Student: Which surface does this nanobody cover on its target, the U6 snRNA-associated Sm-like protein LSm3 from Hanseniaspora?

Target: MSNNHTLDKKKNDLVPLDTLRLNLDMPVTVKLRDCRELRGTLQAFDNHCNLVLSDCVETVFKINDETDKIEILESNESEMLVVRGDNVLLLTT

Starting binder: DVQLQASGGGSVQAGGSLRLSCVASQNISSFTVIGWYRQVPGSQRERVALIFNGAINYAGSVEGRFTISRDNAKNSIYLQMNNLKPEDSAVYYCRAIDSNDYWGQGTQVTVSS

A model of the two together, with the target as the first chain:
């Protein structure tokens, strides 16, 4: 809940964009909604928090149906990935 | 296959200005990411400025001094470099990304104190 103004709130929240700006050129880990994790360097972002990552390692997880443990299904490398902001659960550094 | 032709490099004294140009062989509005990187011998290429979905992302070391722009009609992107410092000396590469990742051949910028 953001109540700084009762009149007119900007569509983009400067706090999330400032956080992304502080992490430009930094290694980041991005957890995605579809059981994937990306580790790469933050190269760019836009006003919708879509991301551009470079030198990425993508890890795909699955849950083992018999043990309920998380297993690594595969690991992929990419020089550059564009990540949709609506697929991002969490970004950590 | 996309071709990127960079130009505009040269030698200047510290405090000077240069304008780099990069002409693409196809419509630049089709690229998700376009911009400039630079490389000093012995180091990795580093981001200078990118345009991503209309948003501009500068490296902190150049913000306020460099301005990236584009001209879709000329299939060109530009980097206006003001108040140049010796640490800006590098080969500058333009880059364009859609489903593929394309690099220009580079143009040397040398800033003397």
């Amino acid at each position: 809940m953001s109540n700084n103004h009762t009149l007119d709130k900007k569509k983009n929240d400067l706090v999330p964009l400032d956080t992304l700006r502080l992490n430009l050129d930094m290694p980041v880990t991005v957890k995605l909604r579809d059981c994937r994790e990306l580790r790469g360097t933050l190269q760019a972002f836009d006003n919708h928090c879509n991301l551009v990552l470079s030198d990425c390692v993508e890890t795909v997880f699955k849950i083992n149906d018999e043990t309920d443990k998380i297993e690594i299904l595969e690991s992929n490398e990419s020089e550059m990935l564009v990540v949709r902001g609506d697929n991002v659960l969490l970004l950590t550094t | 296959d996309v071709q990127l032709q960079a130009s505009g490099g040269g030698s200047v004294q510290a405090g000077g200005s240069l304008r780099l140009s990069c002409v693409a062989s196809q419509n630049i509005s089709s690229f998700t990411v376009i911009g400039w990187y630079r490389q000093v011998p012995g180091s990795q290429r580093e981001r200078v400025a990118l345009i991503f979905n209309g948003a501009i992302n500068y490296a902190g070391s150049v913000e306020g001094r460099f301005t990236i722009s584009r001209d879709n009609a000329k299939n060109s992107i530009y980097l206006q470099m003001n108040n140049l410092k010796p640490e800006d000396s590098a080969v500058y590469y333009c880059r364009a990304i859609d489903s593929n990742d394309y690099w220009g051949q580079g143009t040397q910028v040398t800033v003397s104190s």

Tutor: Mostly strands, with adjoining loops. Numbering each chain sequentially, the binder's CDR2 lies across target residues 44 to 52, and CDR3 meets target E79 and M80. Framework R47 forms a salt bridge with target D25. All structures and outcomes here are computed, not measured.

Student: What is your verdict on L to I at position 50, R to V at 95 and I to R at 97: help, hindrance or neither?

Tutor: Neither, by prediction. Binder V95 gives up target M80, while R97 keeps that contact and hydrogen-bonds to its backbone. Binder I50 settles against target A44. Gains and losses may cancel, and the starting design remains the current lead.

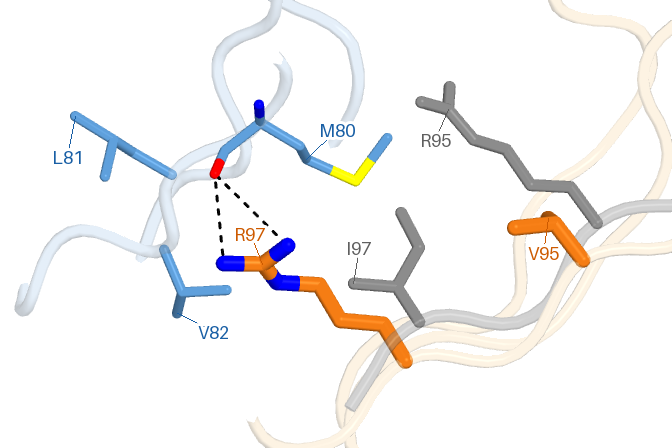
I to R at 97 and R to V at 95 near target M80, L81 and V82, with old side chains gray, new ones orange and target residues blue. These views use one predicted model apiece and draw its polar contacts as dashes; the description keeps to bonds found in a majority of the models.

Student: Does Y to Q at position 58 tighten or loosen the modelled complex?

Tutor: Neither. Both side chains only graze target L24, suggesting a peripheral position, though binder R47 loses its packing against target Q43.

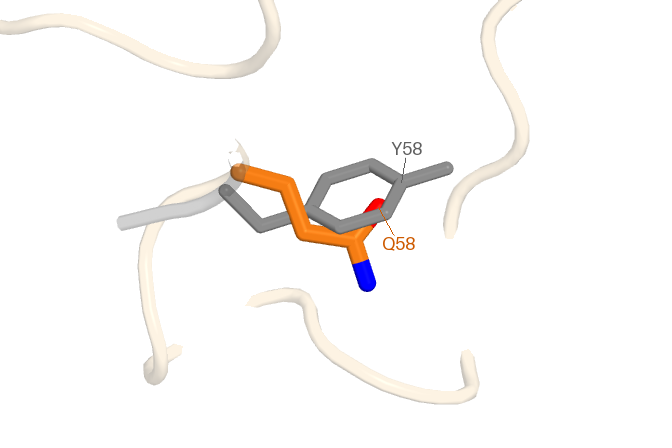
Y to Q at 58, with no target residue close enough to draw.

Student: Do L to H at position 50, I to V at 97 and D to M at 101 leave predicted affinity intact?

Tutor: No, it drops. No reliable arrangement emerges, so contacts cannot identify the cause. Histidine brings a polar ring near target Q43 and A44, and valine may reach target M80 less well.

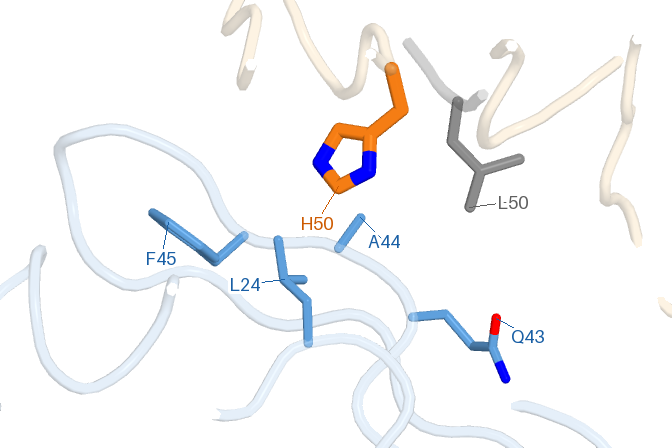
L to H at 50, near target L24, Q43, A44 and F45.

Student: Where does the variant with T to I at position 32, A to V at 55 and Y to F at 58 land against the current lead?

Tutor: Above it in the predictions, so all three carry forward. The partners are unchanged: binder I32 meets target V82, V55 meets target D46, and F58 skims target L24. Extra nonpolar surface may improve packing, but no single mutation can take credit.

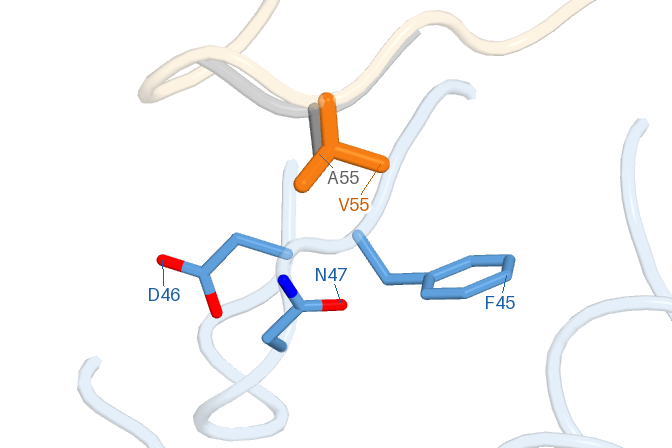
A to V at 55, near target F45, D46 and N47.

Student: Do F to I at position 52, N to Q at 53, A to G at 59 and R to Y at 95 impair predicted binding?

Tutor: Yes. Binder F52 spans target A44, F45, D46, N50, L51, V52 and V82, whereas isoleucine retains only F45, D46 and N50. Binder Q53 also loses asparagine's hydrogen bond to target D46. These losses probably outweigh binder Y95's closer contact with target M80.

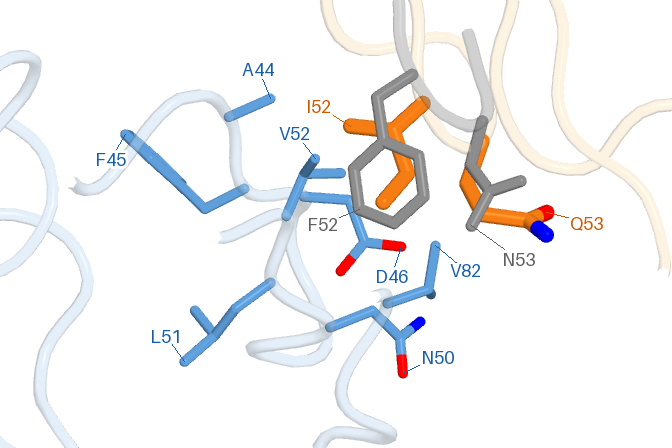
F to I at 52 and N to Q at 53, near target F45, D46 and N50.

Student: Do F to Y at position 52, V to K at 55 and N to F at 57 reduce predicted affinity?

Tutor: Yes, sharply, leaving no trustworthy placement. Tyrosine's hydroxyl may crowd the patch around target V52, and binder F57 lacks the amide that bonds to target F45's backbone. Both explanations are inferences.

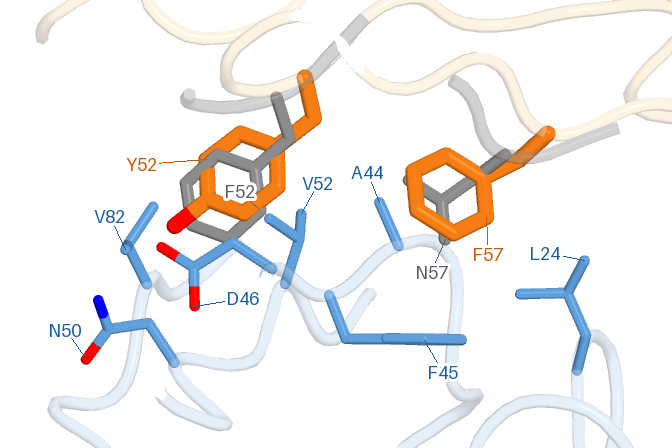
F to Y at 52 and N to F at 57, near target A44, F45 and V52.

Student: Are F to L at position 52, V to G at 55, I to F at 97 and S to R at 99 a help or a hindrance?

Tutor: A predicted hindrance. Binder L52 keeps most of the ring's partners but misses target V82, and G55 hardly reaches target D46. Binder F97 adds target V82, while R99 finds no lasting partner. Thinner CDR2 packing may be responsible.

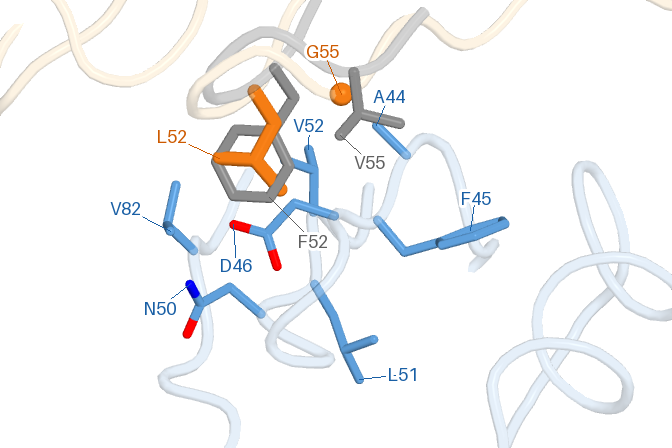
F to L at 52 and V to G at 55, near target F45, D46 and V82.

Student: Does V to P at position 55 tighten or loosen the modelled complex?

Tutor: It loosens it greatly. Proline still touches target D46, so contacts don't explain this. Its constrained backbone and missing amide hydrogen may strain CDR2.

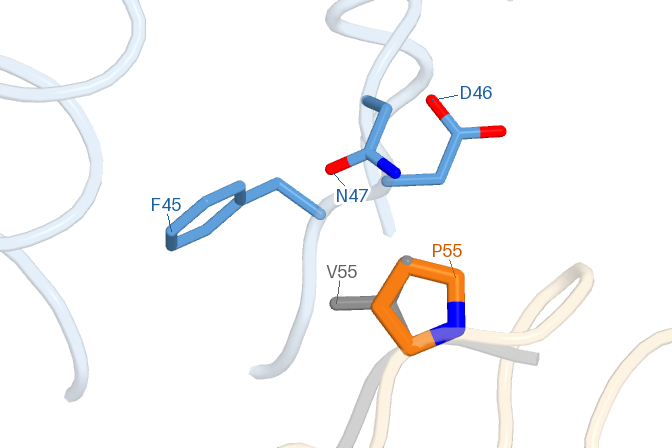
V to P at 55, near target F45, D46 and N47.

Student: Does I to Y at position 97 leave predicted affinity intact?

Tutor: No, it increases, giving a new lead. Isoleucine touches only target M80. Tyrosine also reaches target V82 and hydrogen-bonds to M80's backbone, while binder R95 now rests against M80 too. A long side chain with a donor apparently suits this greasy patch with an accessible backbone.

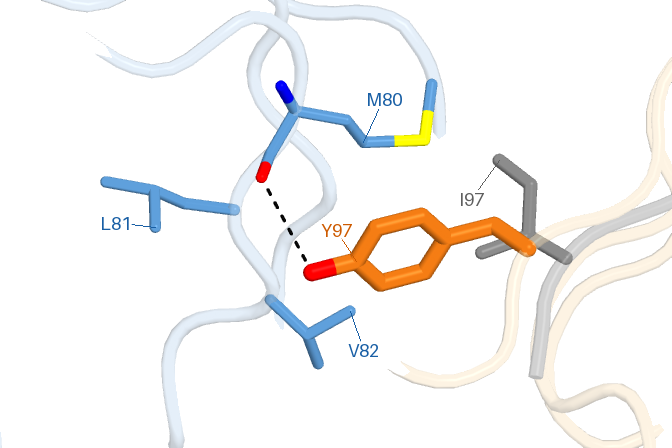
I to Y at 97, near target M80, L81 and V82.

Student: Where does the variant with I to L at position 32 land?

Tutor: On par with the current lead, as computed, so isoleucine stays. Leucine only brushes target V82, suggesting that close packing from here matters little.

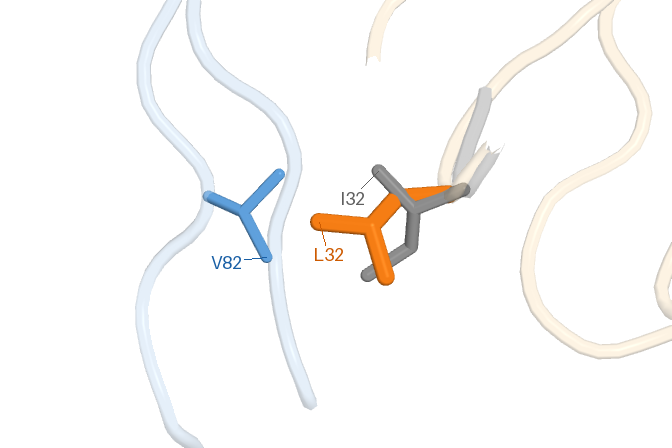
I to L at 32, near target V82.

Student: Do N to L at position 53, V to M at 55, N to Q at 57 and R to K at 95 impair predicted binding?

Tutor: Yes, severely, and the complex cannot be modelled with confidence. Binder L53 cannot hydrogen-bond to target D46 through its side chain, and the longer Q57 may misplace its amide against target F45. The individual effects remain unresolved.

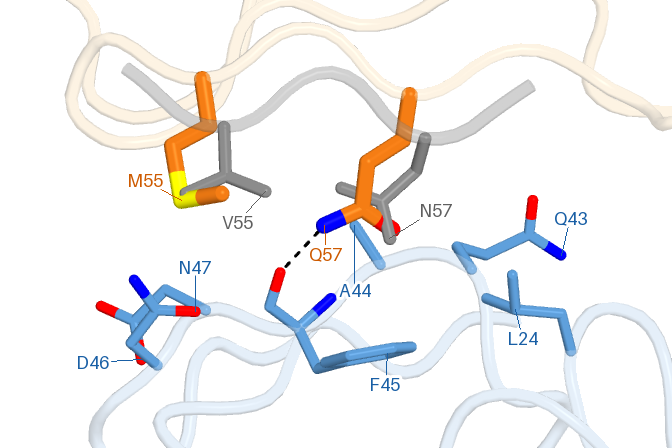
N to Q at 57 and V to M at 55, near target A44, F45 and D46.

Student: Does N to F at position 57 reduce predicted affinity?

Tutor: Yes, it seems to decrease. The ring gains packing on target L24 and F45 but forfeits the hydrogen bond to F45's backbone. Binder L50, F52 and N53 each lose a contact too. The small amide probably helps seat the whole loop.

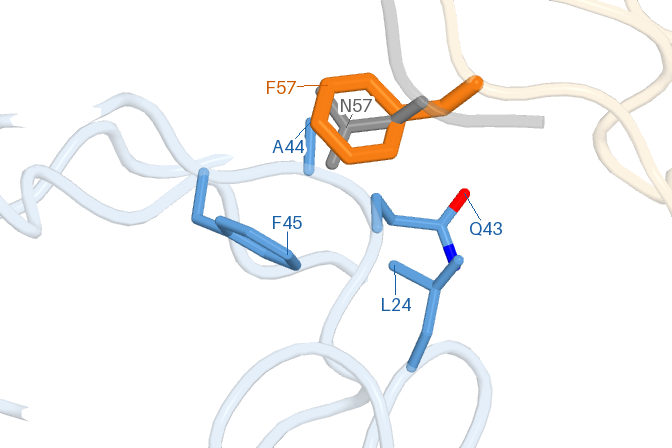
N to F at 57, near target L24, A44 and F45.

Student: What is your verdict on V to K at position 55?

Tutor: Neither help nor hindrance in the model, so valine stays. Lysine touches target F45 as well as D46, without forming a salt bridge. That tolerance points to positions 52 and 57 in the earlier variant containing this lysine.

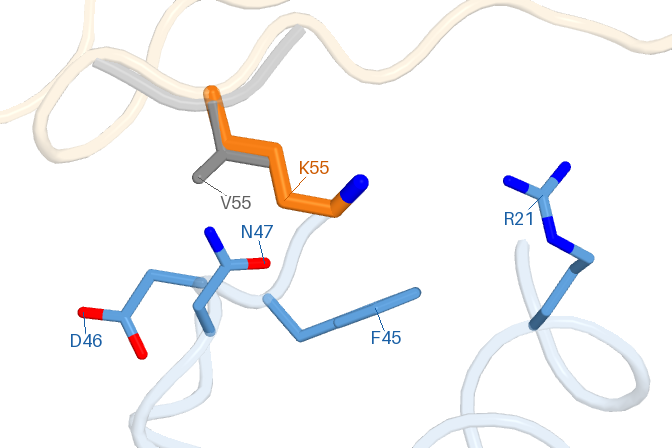
V to K at 55, near target R21, F45, D46 and N47.

Student: Do V to M at position 33, V to N at 55, N to M at 57 and R to F at 95 tighten or loosen the modelled complex?

Tutor: They loosen it. Binder M33 adds target M80, and M57 adds target L24. But the hydrogen bonds from binder positions 57 and 97 to the backbones of target F45 and M80 disappear. Extra packing seems a poor substitute.

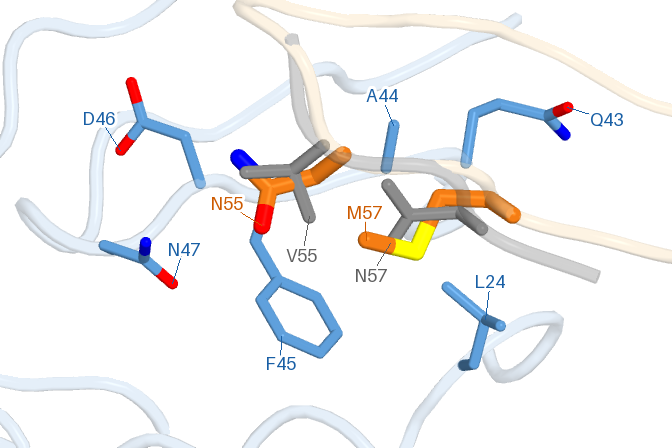
N to M at 57 and V to N at 55, near target L24, F45 and D46.

Student: Do I to V at position 28, S to D at 29, D to Y at 98 and D to S at 101 leave predicted affinity intact?

Tutor: Yes, so the current lead stands. The first three make no stable target contact. Serine removes a negative charge beside target E79, which now forms a salt bridge with binder R95, yet no net benefit shows.

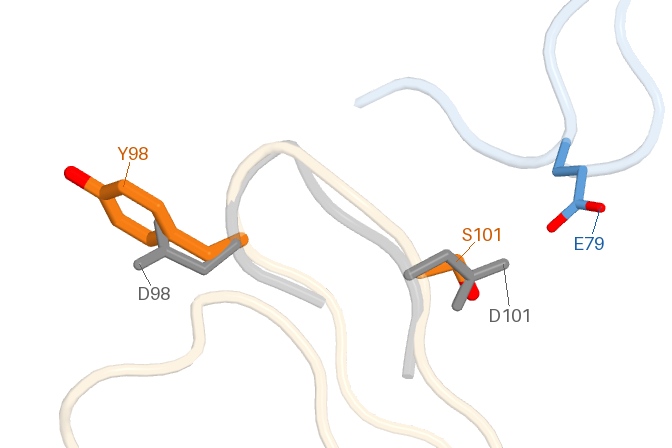
D to S at 101 and D to Y at 98, with target E79.

Student: Where does the variant with F to W at position 52 land?

Tutor: Far below the current lead in the predictions, with no dependable binding geometry. The double ring is probably too large for the space phenylalanine occupies between target F45, V52 and V82.

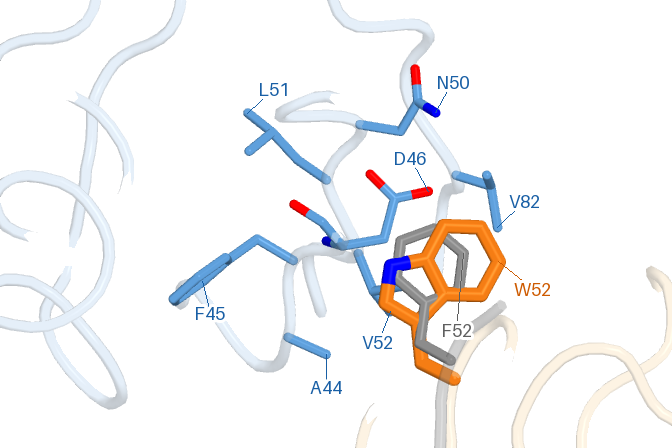
F to W at 52, near target F45, N50, V52 and V82.

Student: Do I to V at position 32, V to T at 55, Y to K at 97 and D to N at 101 impair predicted binding?

Tutor: No, they improve it, and all are kept. Binder K97 loses target V82 but preserves the bond to target M80's backbone. T55 still meets target D46, and V32 just grazes target V82. Uncharged binder N101 rests against target E79, which gains a salt bridge from binder R95 and a hydrogen bond from W103. Better charge matching may contribute, though the serine variant gained that bridge without improving.

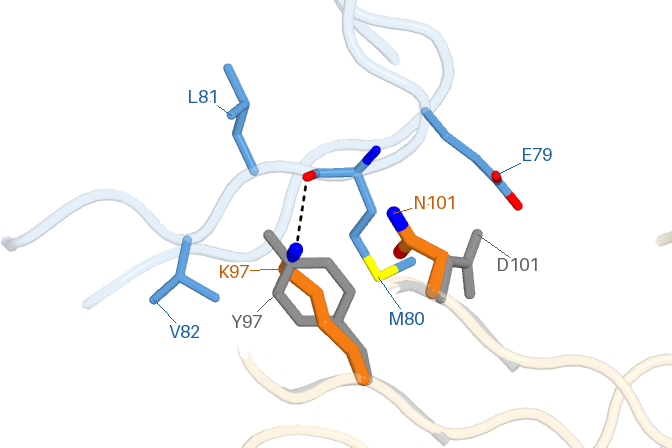
Y to K at 97 and D to N at 101, near target E79, M80 and V82.

Student: Which design is best overall?

Tutor: That one, carrying V32, T55, F58, K97 and N101. It is predicted to bind far better than the start, with moderate confidence in its interface.

Final binder: DVQLQASGGGSVQAGGSLRLSCVASQNISSFVVIGWYRQVPGSQRERVALIFNGTINFAGSVEGRFTISRDNAKNSIYLQMNNLKPEDSAVYYCRAKDSNNYWGQGTQVTVSS

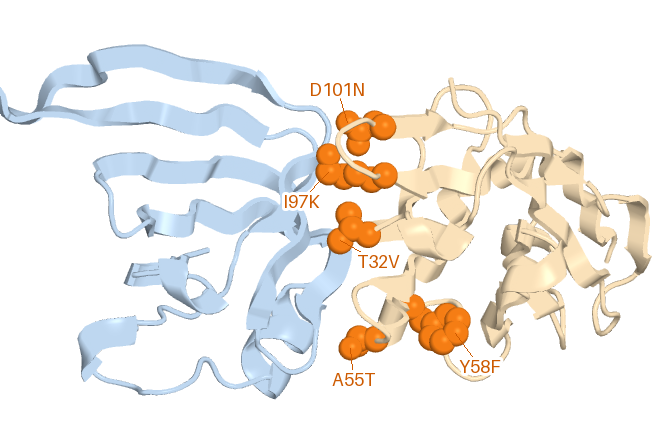
The final complex, with target pale blue, binder pale orange and side chains differing from the start as orange spheres.

Student: So what does this target want from a binder?

Tutor: The predictions favor phenylalanine at binder position 52, flanked by N53 bonding to target D46 and N57 bonding to target F45's backbone. Every variant replacing any of these fares worse. They favor a long donor, tyrosine or lysine, at 97 against target M80, and perhaps a neutral residue at 101 with R95 facing target E79. Binder R47 pairs with target D25, though it is never varied. Positions 32, 55 and 58 allow some latitude. The clearest things to avoid are tryptophan at 52, proline at 55, and trading the hydrogen bond at 57 for hydrophobic bulk.